# Notebook: a nanobody against a phage NinX family protein

The target is a phage protein NinX family protein from Paraburkholderia.

Target sequence: MYVDELKGAWLDYWVGRAEGDSNLKMPLESAPDRKYSSDAALAKPIIDRQRIYIGSICDAELGNQSIACIGETDGRHLPLSADCFCLGDTDLEAAMRCYVYRTYGPDVA

Starting nanobody, the first baseline: QVQLQESGGGLVQAGGSLRLSCAASGRTSILLVMGWFRQAPGKEREFVAAILWVNGDTYDADSVKGRFAISRDNAKNTVYLQMNSLKPEDTAVYYCAASYSWSRNWGVEDVRYWGQGTQVTVSS

Backbone model:
């Protein structure tokens, strides 16, 4: 499953794995308890810790898209030339995809 | 779906130049990365160069640094690889590549779409 296709319960599951959540189950029958990709209170500590920058772009076909990136910084520059980038329909989706990408690479089993 | 069409390959003398083109078409969303890989006979496919859509930053393999330059034309959804000071070691099939995600270790496993390849042959 490519990270750029992860959304909803599957995205929340893989974020939960990266966070080391207890009793985590694949979302085949039930959604994960922690909805990282839609709950800002859960996502913000990750965004802050990982130093995820979130911006926006407008695509003629897709409309407004969020872009998230992680990168090296000297504390004075935006990390747009950074280690990884992901898109999402929302800020949290883009940010959590970027975290999963950084942690597991482009394709999660 | 996205299709990638390479052109510009051919036979050239050592020290010569070629320019490869890759046009992206189909139902395009924003492709965050476009680039080039190459594969010589009996070798693994290797990274050559990439360009980011977001800011135009470019990345080159050490083996081609200073000789090859990647560039883009966003209006045409086309990337170019200018290949100068060509050596026999540059002989390979060159593949256009694209993805919706980028990382600093962007490689074969990150690529979502591949072109069919164009042959570049550099003779002594």
């Amino acid at each position: 499953m490519y990270v750029d296709e992860l959304k909803g319960a599957w995205l929340d599951y893989w974020v939960g794995r990266a966070e080391g959540d207890s009793n985590l189950k694949m979302p085949l029958e039930s959604a994960p308890d922690r909805k990282y990709s839609s709950d800002a209170a859960l996502a913000k500590p990750i965004i802050d810790r990982q130093r995820i920058y979130i911006g926006s772009i407008c695509d003629a076909e897709l409309g407004n898209q969020s872009i998230a990136c992680i990168g090296e910084t000297d504390g004075r520059h935006l990390p747009l030339s950074a280690d990884c980038f992901c898109l999402g329909d929302t800020d949290l989706e883009a940010a959590m995809r970027c975290y999963v990408y950084r942690t597991y690479g482009p394709d999660v089993a | 779906q996205v299709q990638l069409q390479e052109s510009g390959g051919g036979l050239v003398q050592a020290g010569g130049s070629l320019r490869l083109s890759c046009a992206a078409s189909g139902r395009t969303s924003i492709l965050l990365v476009m680039g080039w890989f190459r594969q010589a006979p009996g070798k693994e496919r290797e990274f050559v160069a990439a360009i980011l859509w977001v800011n135009g930053d470019t990345y080159d393999a050490d083996s081609v640094k200073g000789r090859f330059a990647i560039s883009r034309d966003n209006a045409k959804n086309t990337v170019y690889l200018q290949m100068n000071s060509l050596k026999p070691e540059d002989t390979a099939v060159y593949y256009c590549a694209a993805s919706y995600s980028w990382s600093r270790n962007w490689g074969v496993e990150d690529v979502r779409y591949w072109g069919q390849g164009t042959q570049v042959t550099v003779s002594s």

All structures and effects below are computed by a prediction model, and no experiment has confirmed them.

## CDR1 and CDR3 against Phe85 and Tyr101

L32F, Y100A and D110E, predicted binding outlook: likely negative. In the baseline, Leu32 in CDR1 lies against the target's Phe85 and Leu87. In CDR3, Tyr100 covers the target's Asp4, while Asp110 hydrogen-bonds to its Tyr101 and touches its Pro106. The model finds no reliable placement for the new side chains. Ala100 is probably too small to replace the tyrosine's contact, but the three mutations can't be separated. The baseline stays.

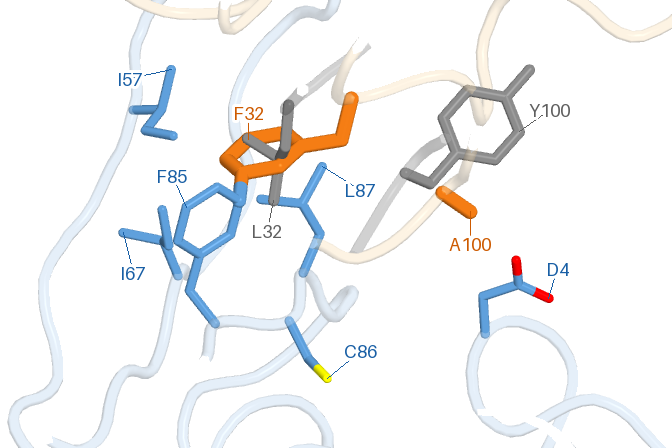
Close-up of L32F and Y100A, old side chains gray and new ones orange, with target residues Asp4, Ile57, Ile67, Phe85, Cys86 and Leu87 in blue. Dashes in these pictures mark polar contacts in a single prediction; the description keeps to bonds found in a majority of the models.

What is modeled in this case is S103P, and it appears to impair binding to the target. Ser103, in CDR3, sits against the target's Cys84 and Tyr101. Pro103 has no dependable pose. Proline's rigid ring may restrict a loop that has to fit closely here. The baseline is unchanged.

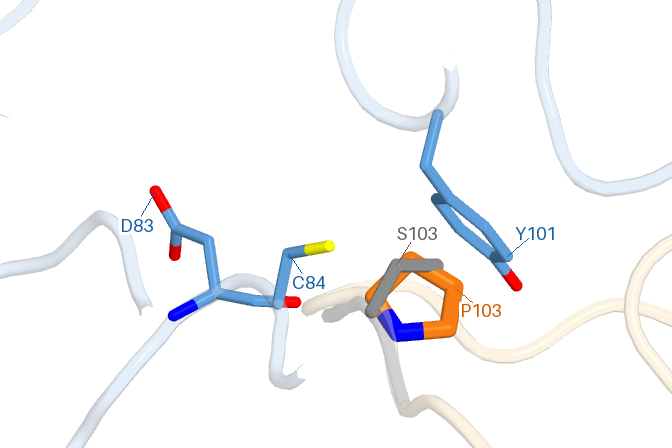
Close-up of S103P with target residues Asp83, Cys84 and Tyr101.

## The acidic patch at Asp4 and Glu5

Here's what I30V, Y100N and R112S do to this binder, as predicted: together they lower affinity. Ile30 in CDR1 rests on the target's Ile57 and Asp59, and Tyr100 on its Asp4. Arg112, late in CDR3, forms salt bridges with the target's Asp4 and Glu5 and also packs against its Tyr2 and Glu5. Serine carries no charge, so losing those salt bridges may be part of the cost. None of the replacements is placed with confidence, and the baseline holds.

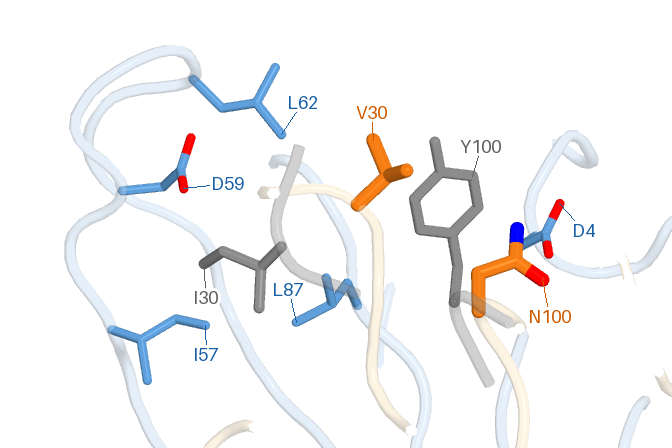
Close-up of I30V and Y100N, laid onto the earlier design's pose, with target residues Asp4, Ile57, Asp59, Leu62 and Leu87.

It would seem that L52G with R112W leaves predicted affinity for the target lower. Leu52, in CDR2, packs against the target's Phe85, and glycine has no side chain to do the same. Trp112 is large and aromatic but uncharged, so it can't form arginine's salt bridges with Asp4 and Glu5. Either change could contribute; the modeled pose is too uncertain to say. The baseline stays.

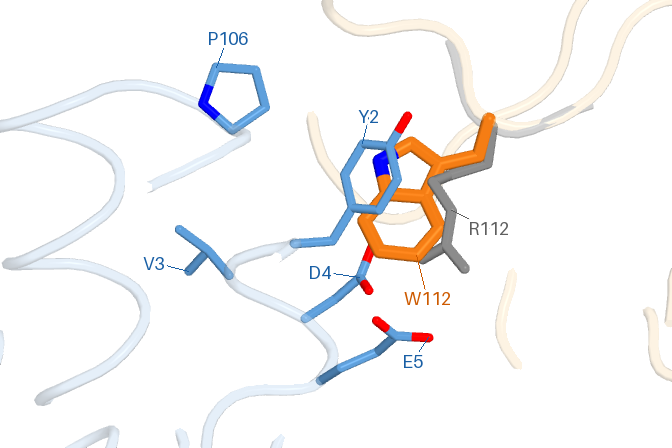
Close-up of R112W, laid onto the earlier design's pose, with target residues Tyr2, Val3, Asp4, Glu5 and Pro106.

I30Y plus R112E is predicted to render the binder less potent at binding the target. Tyr30 replaces the isoleucine near the target's Ile57 and Asp59, while Glu112 puts a negative charge where arginine met Asp4 and Glu5. Repulsion between like charges is a plausible reason, though the pair is untested apart and neither new contact is modeled reliably. The baseline is kept.

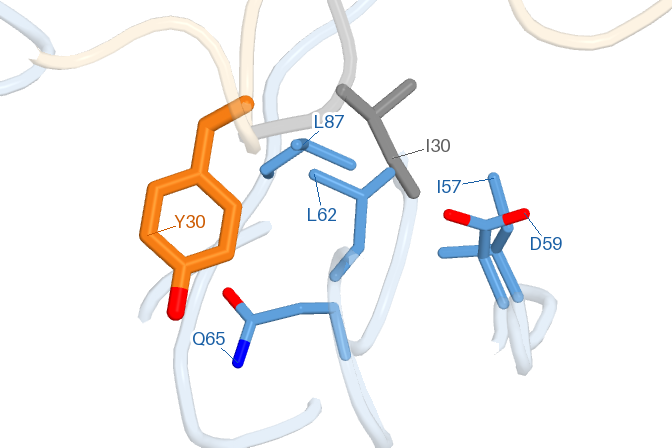
Close-up of I30Y with target residues Ile57, Asp59, Leu62, Gln65 and Leu87.

The likely effect of R112Y is that binding gets weaker. This mutation stands alone, so the predicted loss belongs to position 112. Tyrosine could still offer an aromatic surface to the target's Tyr2, but it lacks the positive charge that arginine presents to Asp4 and Glu5. Its own pose is unclear. The baseline remains.

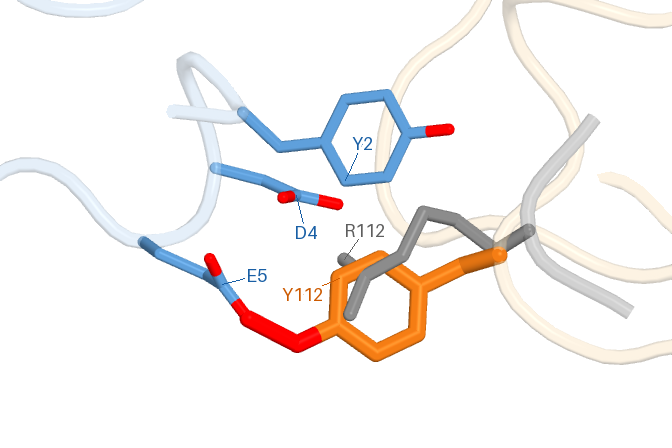
Close-up of R112Y with target residues Tyr2, Asp4 and Glu5.

Y100I and R112V, predicted binding outlook: likely negative. Both mutations replace a polar or charged side chain near the target's Asp4 with a purely greasy one. Neither isoleucine nor valine can answer an acid with charge or a hydrogen bond, which may explain the drop. The model can't position either with confidence, and the baseline carries on.

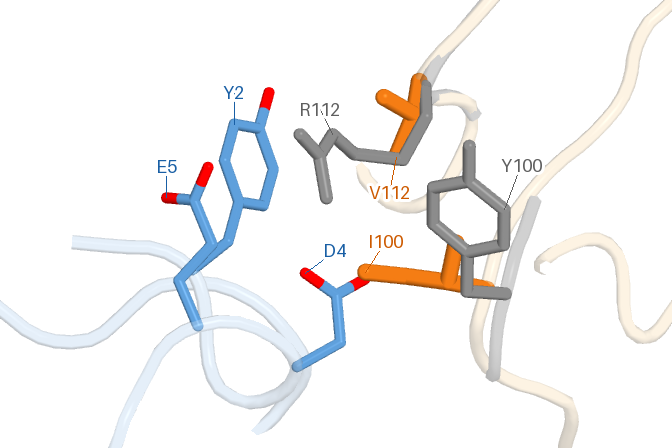
Close-up of Y100I and R112V, laid onto the earlier design's pose, with target residues Tyr2, Asp4 and Glu5.

## CDR3 beside Pro106

What is modeled in this case is E109R, and it appears to enhance binding to the target. Glu109 in CDR3 only grazes the target's Pro106; Arg109 packs against it properly. Swapping a negative charge for a positive one probably also suits a surface with several acids nearby. CDR1 resettles: Leu31 gains the target's Ile57 and Leu87, and Val33 gains Phe85, while Leu32 lets go of Phe85 and Leu87. Tyr100 leaves Asp4. This candidate becomes the baseline.

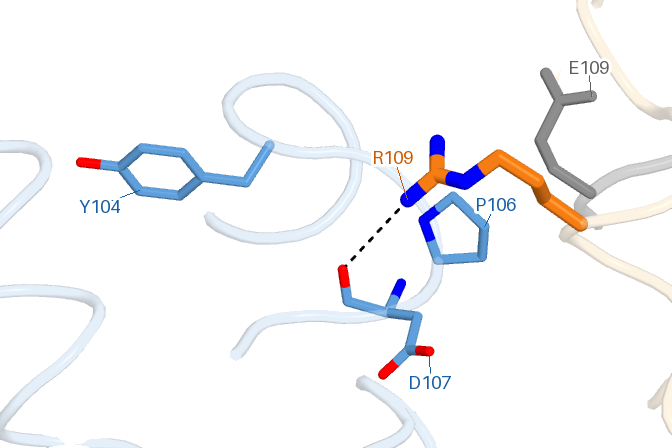
Close-up of E109R with target residues Tyr104, Pro106 and Asp107.

## The CDR1 edge near Asp59 and Glu61

Here's what T28I does to this binder, as predicted: it keeps affinity about unchanged. Thr28, at the start of CDR1, has only faint contact with the target's Asp59 and Glu61, and Ile28 has only faint contact with Glu61. A side chain this peripheral probably has little to gain or lose. The baseline is not replaced.

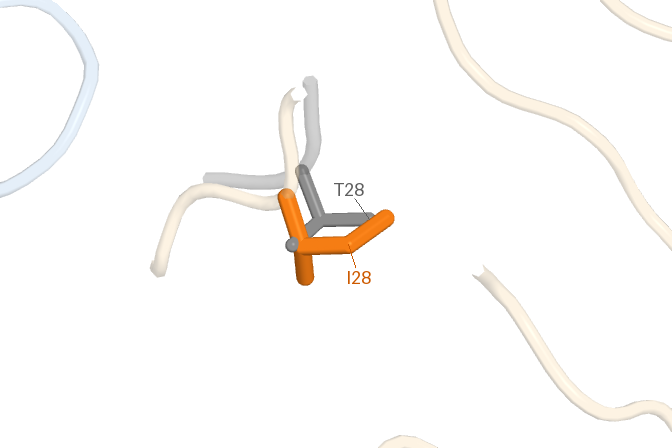
Close-up of T28I, with no target residue close enough to be drawn.

## CDR2 and CDR3 across the target's center

It would seem that R112W leaves predicted affinity for the target much lower. Made alone on the new baseline, it removes an arginine that packs on the target's Tyr2 and forms salt bridges with Asp4 and Glu5. Tryptophan's bulk apparently doesn't compensate for the missing charge, although its pose is not settled. The baseline stays.

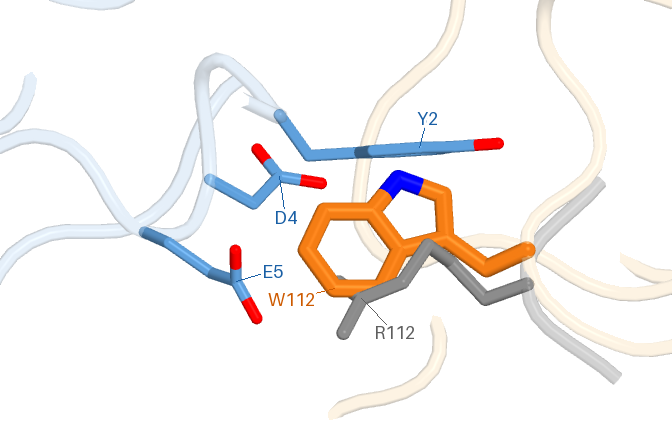
Close-up of R112W with target residues Tyr2, Asp4 and Glu5.

W53L with S103P is predicted to render the binder far less potent at binding the target. Trp53, in CDR2, has no lasting contact with the target, whereas Ser103 lies against its Cys84 and Tyr101. Proline's stiffness may again be a problem, but the share due to W53L is unknown, and both new residues are modeled uncertainly. The baseline holds.

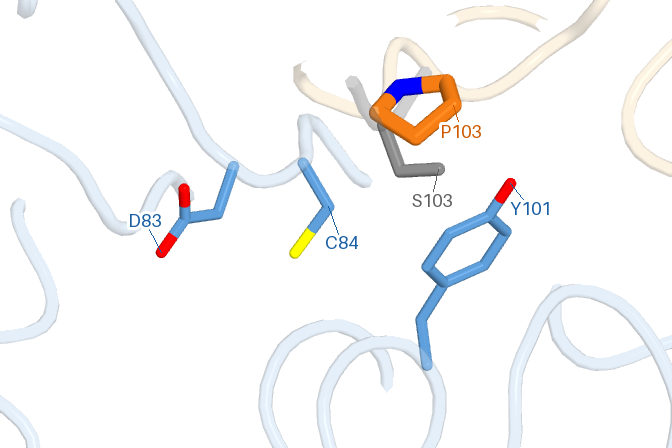
Close-up of S103P with target residues Asp83, Cys84 and Tyr101.

The likely effect of T28S, S103N and D110S is that binding gets neither stronger nor weaker. Asn103 keeps the contacts with the target's Cys84 and Tyr101 and adds a hydrogen bond from its backbone to Tyr101. Ser110 still touches Pro106 but loses aspartate's hydrogen bond to Tyr101. Ser28 has no steady contact. These gains and losses may roughly cancel, along with small shifts in CDR1. The baseline is retained.

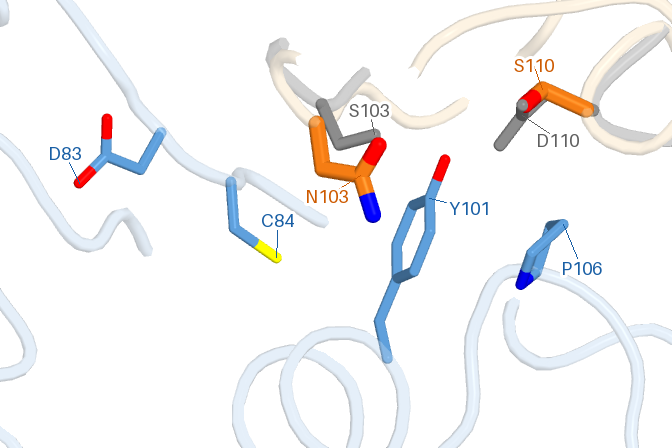
Close-up of S103N and D110S with target residues Asp83, Cys84, Tyr101 and Pro106.

S103P, predicted binding outlook: likely negative. Here the mutation is alone on the current baseline, and the whole pose shifts. Pro103 has no steady contact where serine met the target's Cys84 and Tyr101. Leu32 regains Phe85 and Leu87, and Tyr100 regains Asp4, yet these don't make up the predicted loss. Proline's rigidity is again the likeliest reason. The baseline stays.

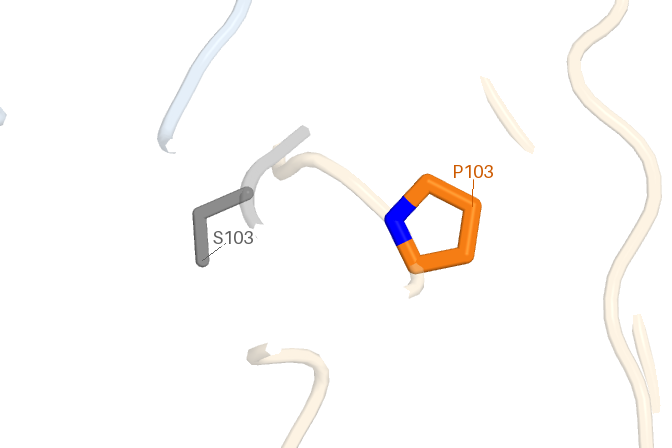
Close-up of S103P, the old binder laid onto the new pose, with no target residue close enough to be drawn.

What is modeled in this case is L52H, Y59E and Y100D, and together they appear to impair binding to the target severely. Leu52 packs on the target's Phe85, Tyr59 in CDR2 skims its Leu80 and Ser81, and Tyr100 now rests on its Leu62. Two of the mutations add negative charge facing an acid-rich target, a plausible liability. No new contact can be trusted, and the baseline is kept.

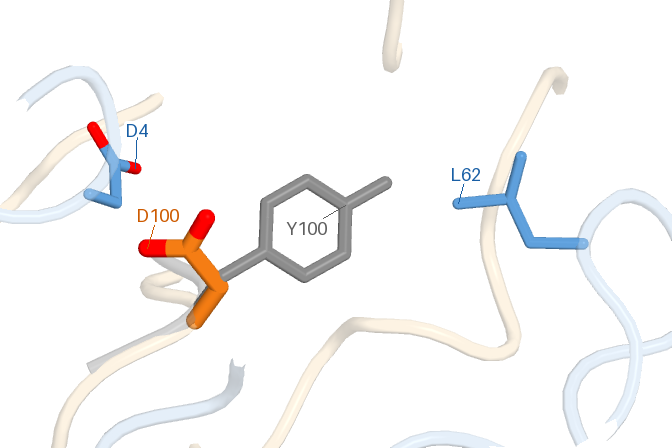
Close-up of Y100D with target residues Asp4 and Leu62.

Here's what S29N, L52V and D110T do to this binder, as predicted: together they lower affinity sharply. Ser29 in CDR1 hydrogen-bonds to the target's Asp59 and touches its Leu62; Leu52 packs on Phe85; Asp110 hydrogen-bonds to Tyr101 and touches Pro106. The replacements are modest in size and chemistry, and with no dependable pose, the contacts don't explain so large a drop. The baseline remains.

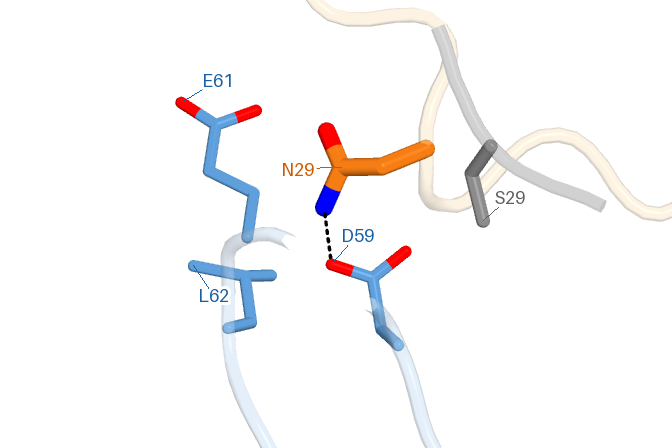
Close-up of S29N with target residues Asp59, Glu61 and Leu62.

## The CDR1 tip and the center of CDR3

It would seem that I30R, S99G and W102F leave predicted affinity for the target much higher. Ile30 barely met the target's Ile57 and Asp59; Arg30 packs on its Leu62 and forms a salt bridge with its Asp89, a sensible match of opposite charges. Phe102 keeps tryptophan's packing on Phe85 and its backbone pairing there, and adds backbone pairing with Cys84. Residue 99 touches nothing steadily before or after. The credit can't be divided. This candidate becomes the baseline.

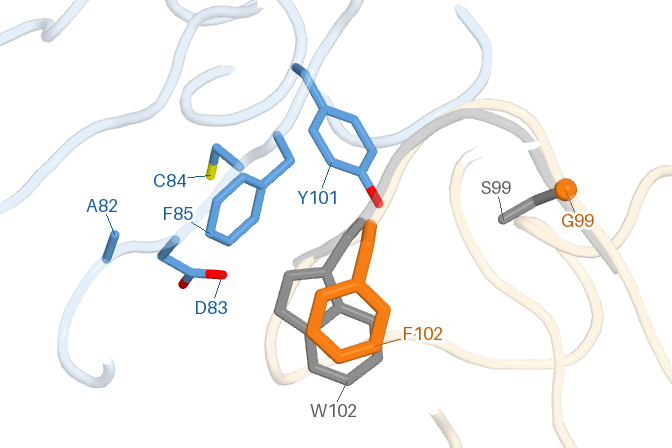
Close-up of W102F and S99G with target residues Ala82, Asp83, Cys84, Phe85 and Tyr101.

D57N with S101Q is predicted to render the binder more potent at binding the target. Ser101 in CDR3 packs on the target's Tyr101. Gln101 keeps that contact, adds packing on Asp4, and its side chain hydrogen-bonds to the backbone of Asp4 and Pro106. Its longer polar side chain probably helps. Residue 57, in CDR2, goes from a faint touch on Leu80 to no steady contact, though its part is untested. This candidate is the new baseline.

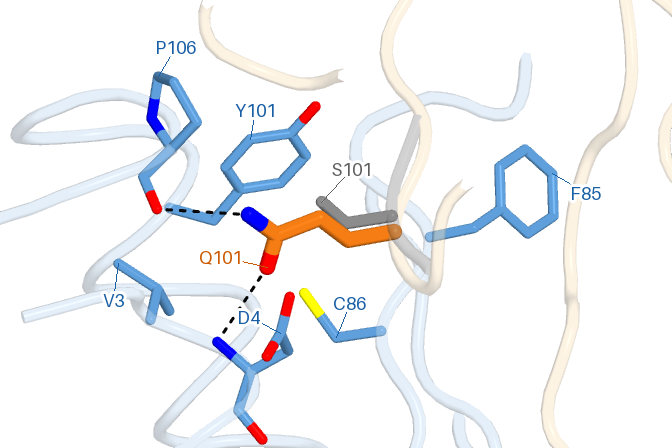
Close-up of S101Q with target residues Val3, Asp4, Phe85, Cys86, Tyr101 and Pro106.

The likely effect of S29I, R104Y and R112Y is that binding gets far weaker. Ser29 now hydrogen-bonds to the target's Glu61. Arg104, in CDR3, hydrogen-bonds to Ser81 and, through its backbone, to Asp83, which it also packs against. Arg112 holds Asp4 and Glu5. Removing two positive charges beside acids is a reasonable explanation, but the mutations aren't separated and the new pose is unreliable. The baseline stays.

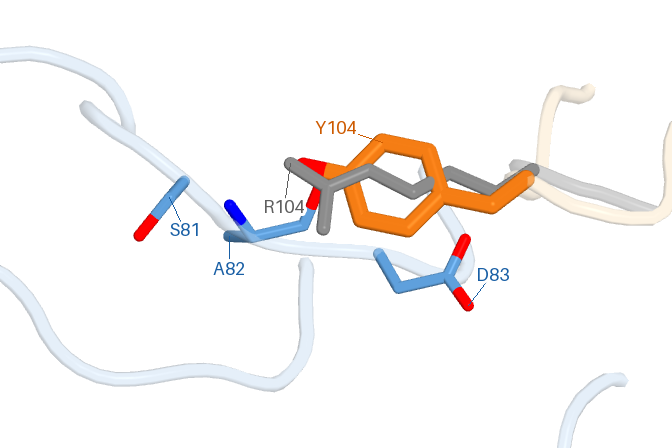
Close-up of R104Y with target residues Ser81, Ala82 and Asp83.

## The final interface

The best design overall is the baseline carrying E109R, I30R, S99G, W102F, D57N and S101Q. It is predicted to bind far better than the starting nanobody, with moderate confidence in its interface.

Final sequence: QVQLQESGGGLVQAGGSLRLSCAASGRTSRLLVMGWFRQAPGKEREFVAAILWVNGNTYDADSVKGRFAISRDNAKNTVYLQMNSLKPEDTAVYYCAAGYQFSRNWGVRDVRYWGQGTQVTVSS

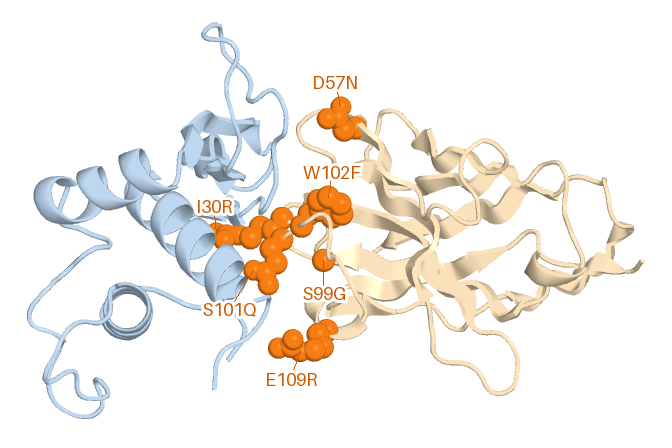
The whole final complex, target pale blue and binder pale orange, with the side chains that differ from the start shown as orange spheres.

## What this target wants from a binder

The predictions favor positive charge around the target's acids. Arg112, facing Asp4 and Glu5, is the clearest case: tyrosine and tryptophan each lower predicted binding on their own, and serine, valine and glutamate appear only in weakened groups. Arg109 helps on its own, and in the final model it also pairs with Asp107. Arg30, facing Asp89, and Arg104, near Asp83, look useful, but were tested only alongside other changes.

The middle of the interface, around Phe85, seems to want greasy or aromatic side chains: Leu32, Leu52 and an aromatic residue at 102. The support is indirect, since these positions changed only in groups. Tyr100 is similar; alanine, asparagine, isoleucine and aspartate there all came with predicted losses, never alone.

Near Tyr101, small or polar residues fit. Ser103 should not become proline, which lowers predicted binding even by itself, while asparagine is tolerated in a group. Gln101 looks favorable, with D57N sharing the credit. Asp110 is less clear, since serine is tolerated in a group, but glutamate and threonine appear in weakened ones.

What to avoid, on these predictions, is losing the arginine at 112, placing proline at 103, and, more tentatively, adding negative charge opposite the target's acids.